# Mutational analysis of a nanobody against a virulence factor domain

The nanobody covered a mixed surface of strand, helix and loop on a virulence factor domain-containing protein from Alphaproteobacteria. This surface combined exposed hydrophobic side chains with an acidic helical face. All structures, and every judgement of whether binding rose, fell or held, were computed rather than measured.

Target sequence: MQVTIIYWRDIPSQVVSGTGRKKSKIMLSDRFQEAIDMAAMRDKSHESSDYLEGWRKENLSEFDETAEDITASVASGLEAKFDDELLRSFVTNGGWETR

Starting nanobody: QVQLVESGGGLVQPGRSLRLSCAASGYISPRLARAWYRQAPGKQRELVASILFLGGTYYADSVKGRFTISRDNGKNTVYLQMNSLKPEDTAVYYCNVPADDYWGQGTQVTVSS

Predicted starting complex, target first:
């Protein structure tokens, strides 16, 4: 089972697993989309096509669990990793982890 | 099944207005950014307007002051109000969800006498 994390720059937004008929998808909590918006507005990328170019996908290793179990586990890990302080630091850095 | 359904296109005279709508299925989160693109015959698809989750907007220079993007998250719908239409606005207009790379089938707008 393939797991994909959808990011805007380095801020995660969604976790998707499976393909075609067996997709599972979890939107992370609203604070992630809020952070993405604030980062985009802070460096003015929302005023150009740069915002749209920030979206990217990261494919993780395959897993043996069901699509729903994997998606929930990865999403829970991301929610725990990105506390509000970490998200604010990404916002201050234009959506990037470094620089 | 995921769908973006555009409506509101048509044939209008220069100087008139149209309002485009794009309804999204429940699978597409109402919290994601939305965009309108257009593509005229023989040209590349171009970004026209976008709106972020918190309401920040972008407009291409060619449409600033004439077009307004808005959203109704309760209906999971985004709108493009198109005023003072010009012949160069003639194109197929596409609704897009950038995060998911989902596209509608497009709606034709033709501005001609």
């Amino acid at each position: 089972m393939q797991v994909t994390i959808i990011y805007w720059r380095d801020i995660p937004s969604q976790v998707v697993s499976g393909t075609g008929r067996k997709k599972s998808k979890i939107m992370l909590s609203d604070r992630f989309q809020e952070a993405i918006d604030m980062a985009a507005m802070r460096d003015k990328s929302h005023e150009s096509s740069d915002y749209l170019e920030g979206w990217r996908k990261e494919n993780l290793s395959e897993f043996d669990e069901t699509a729903e179990d994997i998606t929930a586990s990865v999403a829970s890990g991301l929610e725990a990793k990105f506390d509000d302080e970490l998200l604010r630091s990404f916002v201050t850095n234009g959506g990037w982890e470094t620089r | 099944q995921v769908q973006l359904v555009e409506s509101g296109g048509g044939l209008v005279q220069p100087g008139r207005s149209l309002r485009l709508s794009c309804a999204a299925s429940g699978y597409i989160s109402p919290r994601l950014a939305r965009a309108w693109y257009r593509q005229a015959p023989g040209k590349q698809r171009e970004l026209v307007a976008s709106i972020l989750f918190l309401g920040g907007t972008y407009y291409a220079d060619s449409v600033k002051g004439r077009f307004t993007i808005s959203r109704d998250n309760g209906k999971n719908t985004v709108y493009l109000q198109m005023n003072s239409l010009k012949p160069e606005d003639t194109a197929v207009y596409y609704c897009n969800v950038p995060a998911d790379d989902y596209w509608g089938q497009g709606t034709q707008v033709t501005v001609s006498s």

In the starting model, the nanobody's CDR1 loop lay over target Met27 and Asp30. CDR2 followed the helix bearing target Glu34, Asp37 and Met41 and reached the loop at His46 and Glu47, while CDR3 met the target's strand residues Gln14, Lys25 and Trp55. Each design added one mutation to the incumbent, the best design so far, and was compared with it.

## CDR3 and the target's strands

Tyr102Arg replaced a CDR3 tyrosine that only grazed target Lys23. Once it was in the sequence, predicted affinity was lower, and the starting design remained the incumbent. The arginine brought a positive charge close to that lysine, making repulsion a likely cause, and binder Tyr27 lost its contact with target Lys25.

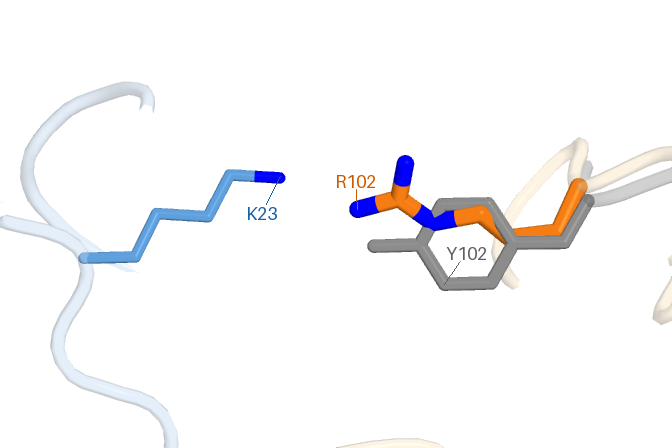
Tyr102Arg beside target Lys23, with the old side chain in gray, the new one in orange and the target in blue. In every panel, a dashed line is a polar contact in that particular model; only those that persist from model to model count as bonds in the text.

Ala99Gly removed the CDR3 methyl group that rested on target Trp55. The modelled complex was much looser than the incumbent's. Glycine merely brushed target Ile6, Gln14 and Trp55, and contacts shifted elsewhere. Lost hydrophobic contact and a more flexible loop may both have contributed.

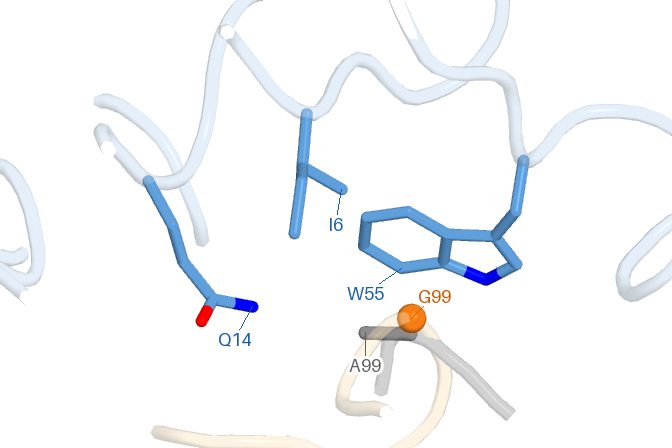
Ala99Gly with target Ile6, Gln14 and Trp55.

Ala99Val put a branched side chain at the same site on target Trp55. Per the model, it probably lowered affinity sharply. Valine still met the tryptophan, but binder Ser29 and Phe53 lost contact with target Met27 and Glu34, respectively, suggesting that the extra bulk altered how the nanobody sat.

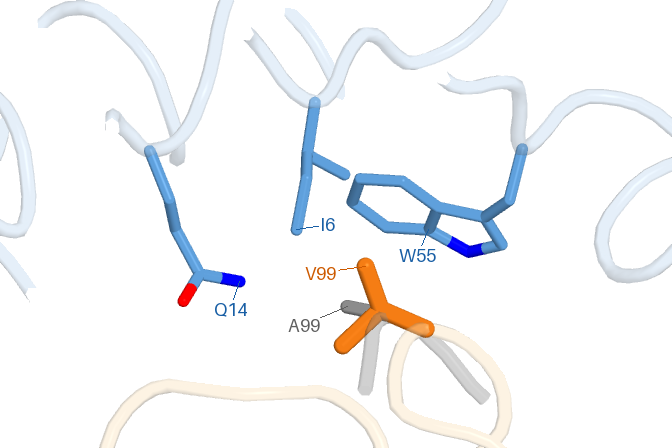
Ala99Val with target Ile6, Gln14 and Trp55.

Ala99Lys exchanged the alanine on target Trp55 for a long, charged residue. With it in place, predicted binding fell steeply, so alanine stayed. The nanobody could not be placed reliably, leaving no contacts to interpret, although lysine's size and charge plausibly suited this site poorly.

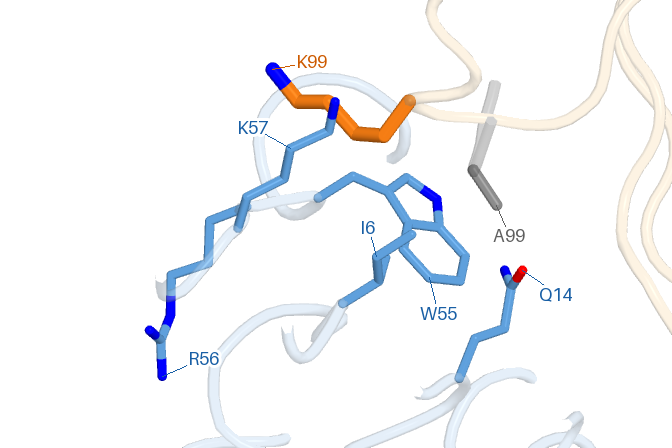
Ala99Lys with target Ile6, Gln14, Trp55, Arg56 and Lys57.

## Contacts across the helix and strands

Gly55Arg added a side chain at a CDR2 position without consistent target contact. Applied to this nanobody, it yielded a binder predicted to be roughly equivalent to the incumbent, and it was not kept. The arginine found no lasting partner either, which probably explained the indifference, despite new contacts elsewhere.

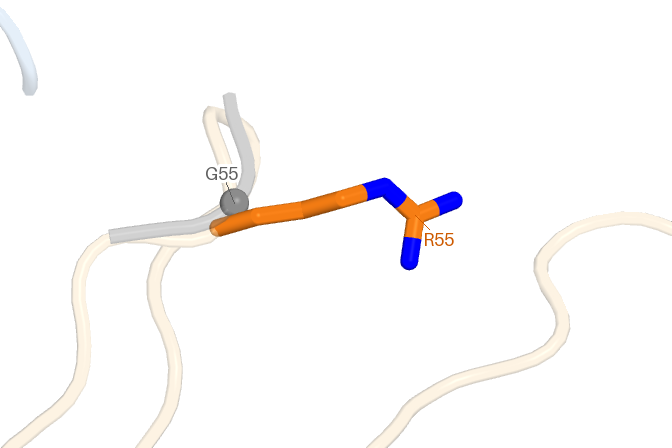
Gly55Arg, with no target residue near enough to be drawn.

Leu32Asn changed a CDR1 leucine that lay against target Gln14 and Met27. Once asparagine was present, computed affinity was far lower. It scarcely reached either residue, suggesting that a shorter, polar side chain could not replace leucine's hydrophobic contact with the methionine.

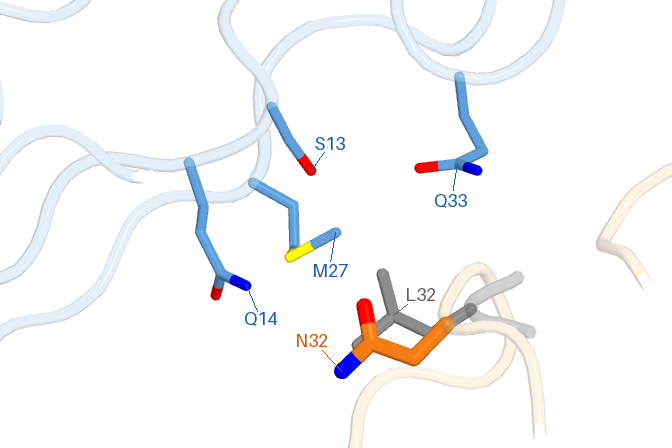
Leu32Asn with target Ser13, Gln14, Met27 and Gln33.

Leu54Asp altered a CDR2 residue that leaned on target Glu34 and Asp37 and hydrogen-bonded to the latter through its backbone. The resulting complex was predicted to be far looser than the incumbent's. No dependable arrangement emerged, possibly because the acidic helix repelled the added carboxylate.

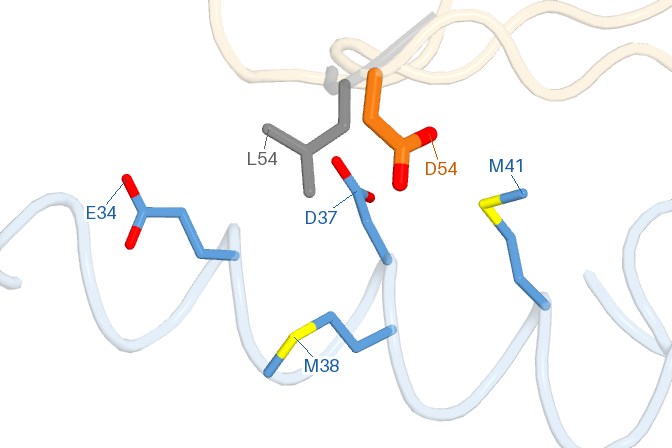
Leu54Asp with target Glu34, Asp37, Met38 and Met41.

Ala99Phe introduced an aromatic ring where the CDR3 alanine met target Trp55. According to the model, it greatly reduced affinity. The ring contacted target Ile6 as well as Trp55, but binder Phe53 lost its packing against target Gln33 and Glu34. As with valine, local bulk seemed to disturb distant contacts.

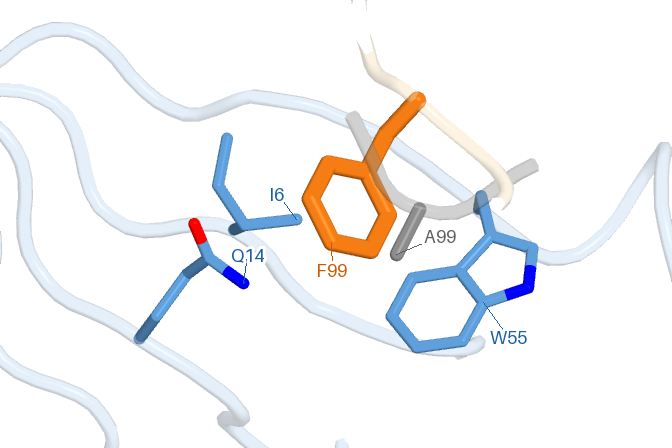
Ala99Phe with target Ile6, Gln14 and Trp55.

## CDR2 along the acidic helix

Leu54Phe enlarged the side chain lying on target Glu34 and Asp37. With phenylalanine in place, modelled binding fell. Those contacts and the backbone hydrogen bond survived, but binder Phe53 parted from target Glu34, and binder Tyr27 from target Lys25. The ring was perhaps accommodated at the expense of other packing.

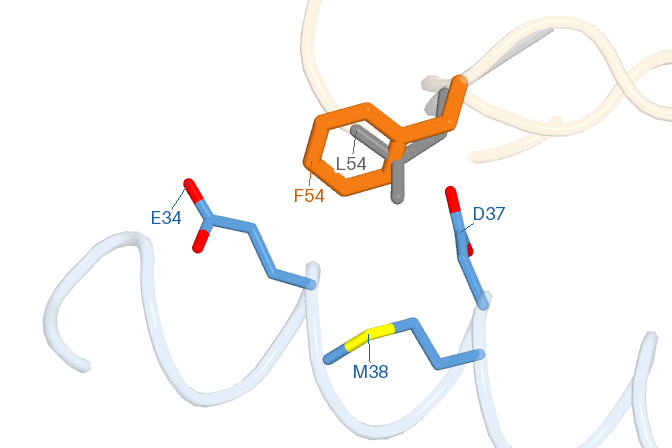
Leu54Phe with target Glu34, Asp37 and Met38.

Leu52Lys replaced the CDR2 leucine nestled among target Asp37, Met41, His46 and Tyr51. It yielded a binder expected to be much weaker than the incumbent. The model gave no trustworthy binding geometry. Enclosing a charge in this partly hydrophobic pocket was probably costly, even with an aspartate nearby.

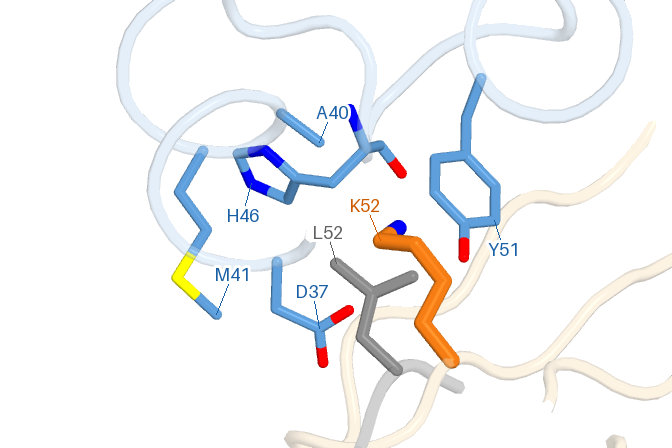
Leu52Lys with target Asp37, Ala40, Met41, His46 and Tyr51.

Leu52Trp offered the same pocket a larger hydrophobic residue in place of leucine. Once it was introduced, predicted affinity was far lower. Again the complex could not be modelled with confidence, which suggested that shape mattered here as well as hydrophobicity.

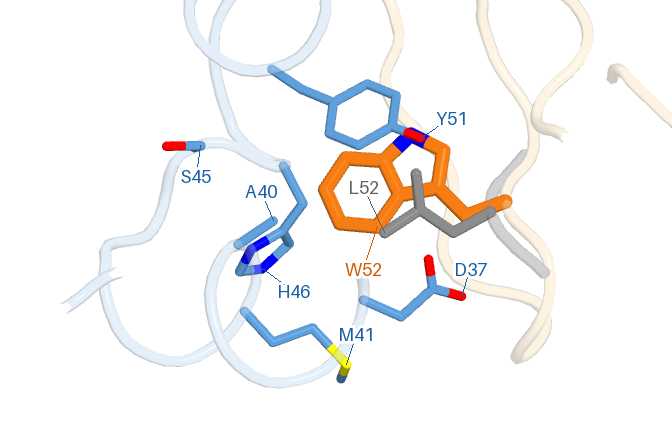
Leu52Trp with target Asp37, Met41, His46, Tyr51 and their neighbours.

Phe53His changed the CDR2 ring that rested on target Gln33 and Glu34, at a residue whose backbone bonded to Asp37. The computed complex was looser, and the starting design remained the incumbent. Histidine kept the hydrogen bond but lost the packing, probably because its ring was smaller and more polar.

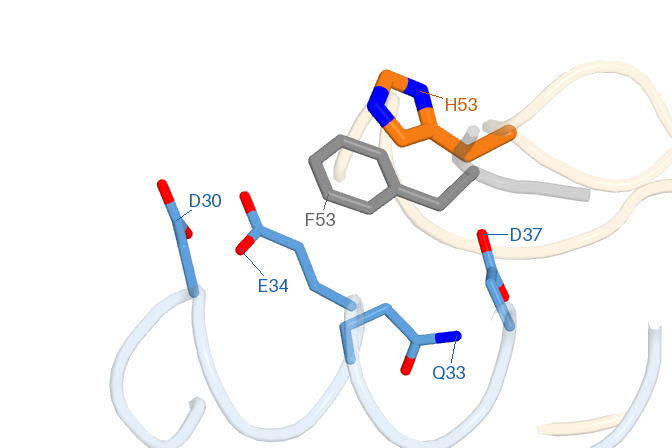
Phe53His with target Asp30, Gln33, Glu34 and Asp37.

## Polar contacts and the neighbouring pocket

Asp100Asn neutralized a CDR3 residue that hydrogen-bonded to target Gln14 and formed a salt bridge with Lys25. Per the model, it probably boosted affinity, and this design became the incumbent. Asparagine kept the hydrogen bond without the salt bridge. Binder Arg31 gained contact with target Gln33 and a salt bridge to Glu34, while binder Phe53 lost its packing on both. A neutral amide may have been easier to shield from water, or less negative charge may have suited the acidic surface.

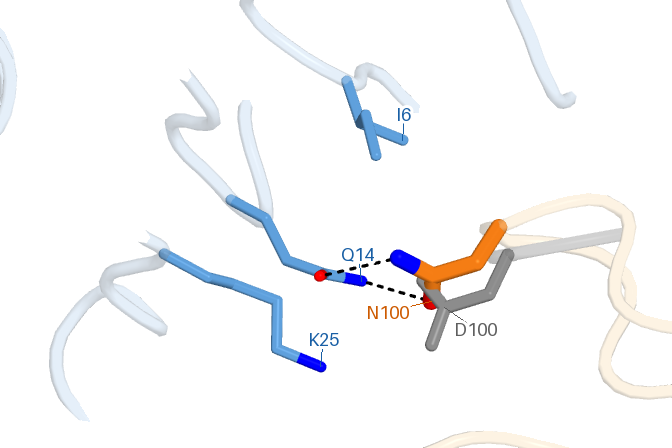
Asp100Asn with target Ile6, Gln14 and Lys25.

Arg31His replaced the CDR1 arginine that now touched target Gln33 and paired with Asp30 and Glu34. With histidine in place, predicted binding fell. It made no persistent contact, presumably being too short and too weakly charged to engage the acids. Binder Phe53 regained packing on the helix, apparently without compensating.

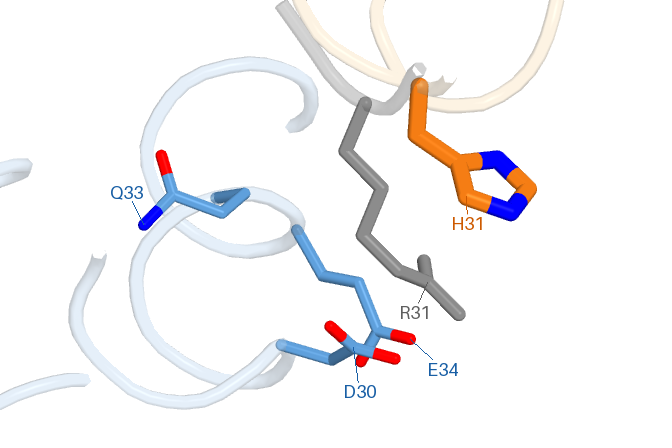
Arg31His with target Asp30, Gln33 and Glu34.

Leu52Tyr substituted a phenol ring for the binder's leucine among target Asp37, Met41, His46 and Tyr51. Applied to the incumbent, it yielded a far looser binder in the prediction. No reliable placement was found, consistent with a pocket too confined for large aromatic residues.

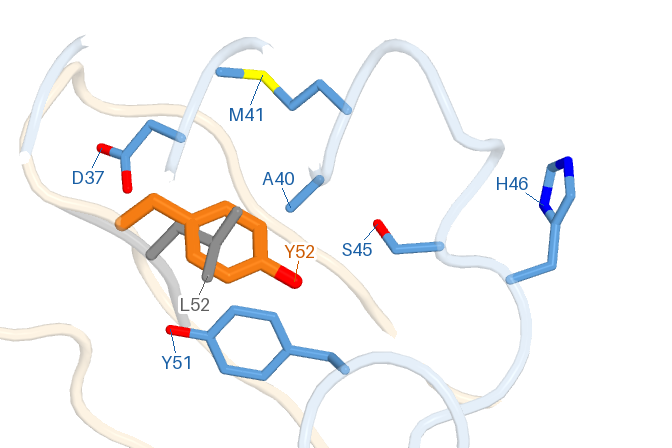
Leu52Tyr with target Asp37, Met41, His46, Tyr51 and their neighbours.

Leu54Pro changed a residue that, in this incumbent, met target Asp37 through both packing and a backbone hydrogen bond. Once proline was in the sequence, expected affinity was much lower. It touched target Asp37 and Met41, but neither it nor binder Phe53 retained the backbone bond to Asp37. Proline lacks an amide hydrogen to donate, and its ring probably also distorted the loop.

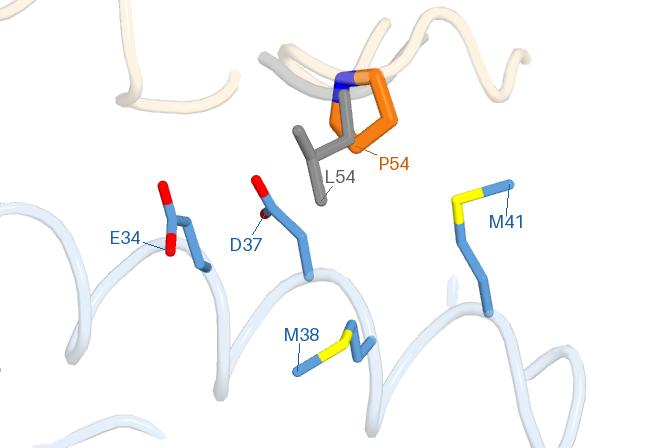
Leu54Pro with target Glu34, Asp37, Met38 and Met41.

Ser29Glu placed a longer, acidic side chain where the CDR1 serine touched target Met27. The complex was predicted to be tighter, and the mutation joined Asp100Asn in the incumbent. Glutamate still lay against the methionine. Binder Phe53 gained packing on target Asp30, Gln33 and Glu34, while binder Arg31 kept only its salt bridge to Asp30. The glutamate formed no salt bridge with the target, so its benefit may have been indirect, through the seating of Phe53.

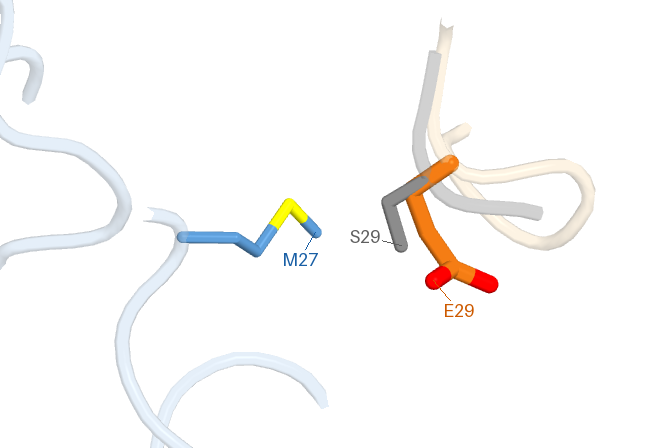
Ser29Glu beside target Met27.

Asn100Thr exchanged the CDR3 amide bonded to target Gln14 for a branched alcohol. By the model's estimate, it lowered affinity, and asparagine was retained. Threonine only skimmed Gln14, probably for lack of reach. A new backbone hydrogen bond from binder Ala99 to that glutamine did not appear to make up the loss.

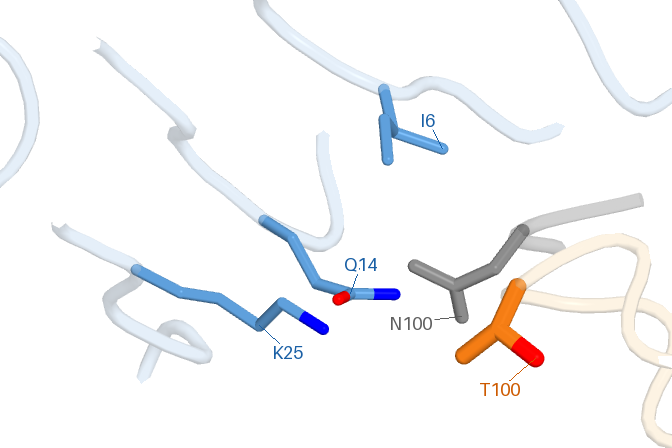
Asn100Thr with target Ile6, Gln14 and Lys25.

## The target loop around His46

Tyr58Gly removed a CDR2 ring that rested on target Ser48 in the incumbent. With glycine in place, predicted binding rose, and the mutation was kept. Glycine itself hardly touched target His46 and Glu47, but binder Ser50 gained a hydrogen bond to the His46 backbone. Binder Leu47 and Leu52 also gained contact with target Glu47 and Met41, respectively, although some packing elsewhere was lost. Removing the ring may have let the target loop settle closer.

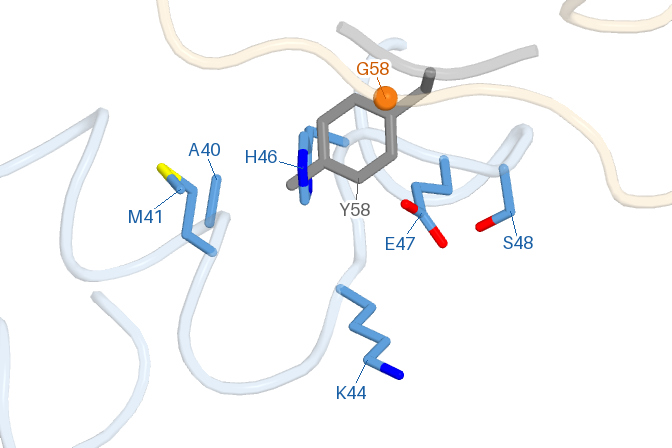
Tyr58Gly with target Met41, His46, Glu47, Ser48 and their neighbours.

## The interface as a whole

The best design carried Ser29Glu/Tyr58Gly/Asp100Asn. It was predicted to bind far better than the starting nanobody, and its interface was modelled with confidence.

Final nanobody: QVQLVESGGGLVQPGRSLRLSCAASGYIEPRLARAWYRQAPGKQRELVASILFLGGTGYADSVKGRFTISRDNGKNTVYLQMNSLKPEDTAVYYCNVPANDYWGQGTQVTVSS

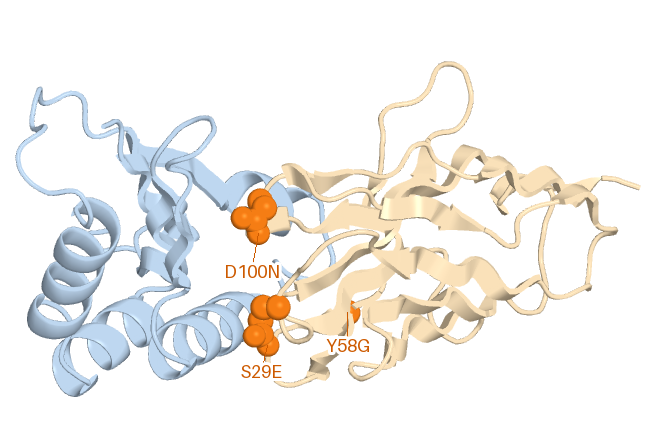
The final complex, with the target in pale blue, the binder in pale orange and side chains that differ from the start as orange spheres.

The predictions favored a binder whose CDR2 fitted closely along the acidic helix. This meant leucine at position 52, in the pocket formed by target Asp37, Met41, His46 and Tyr51, followed by phenylalanine at 53 and leucine at 54, both with backbones bonded to Asp37. In CDR1, they favored hydrophobic Leu32 and the longer Glu29 against target Met27, with positively charged Arg31 paired to target Asp30. In CDR3, alanine at 99 suited target Trp55 better than any smaller or larger residue tried, and a neutral amide at 100 suited target Gln14. Glycine was preferred to tyrosine at binder position 58, beside a target loop engaged by binder Leu47, Ser50, Thr57 and Lys64.

The predictions disfavored lysine or large aromatics at binder position 52; an acid, proline or phenylalanine at 54; shorter polar residues at 31, 32 and 53; threonine at 100; and arginine at 102, next to target Lys23. Overall, they rewarded close fit and intact backbone hydrogen bonds more than added bulk or the preservation of every salt bridge.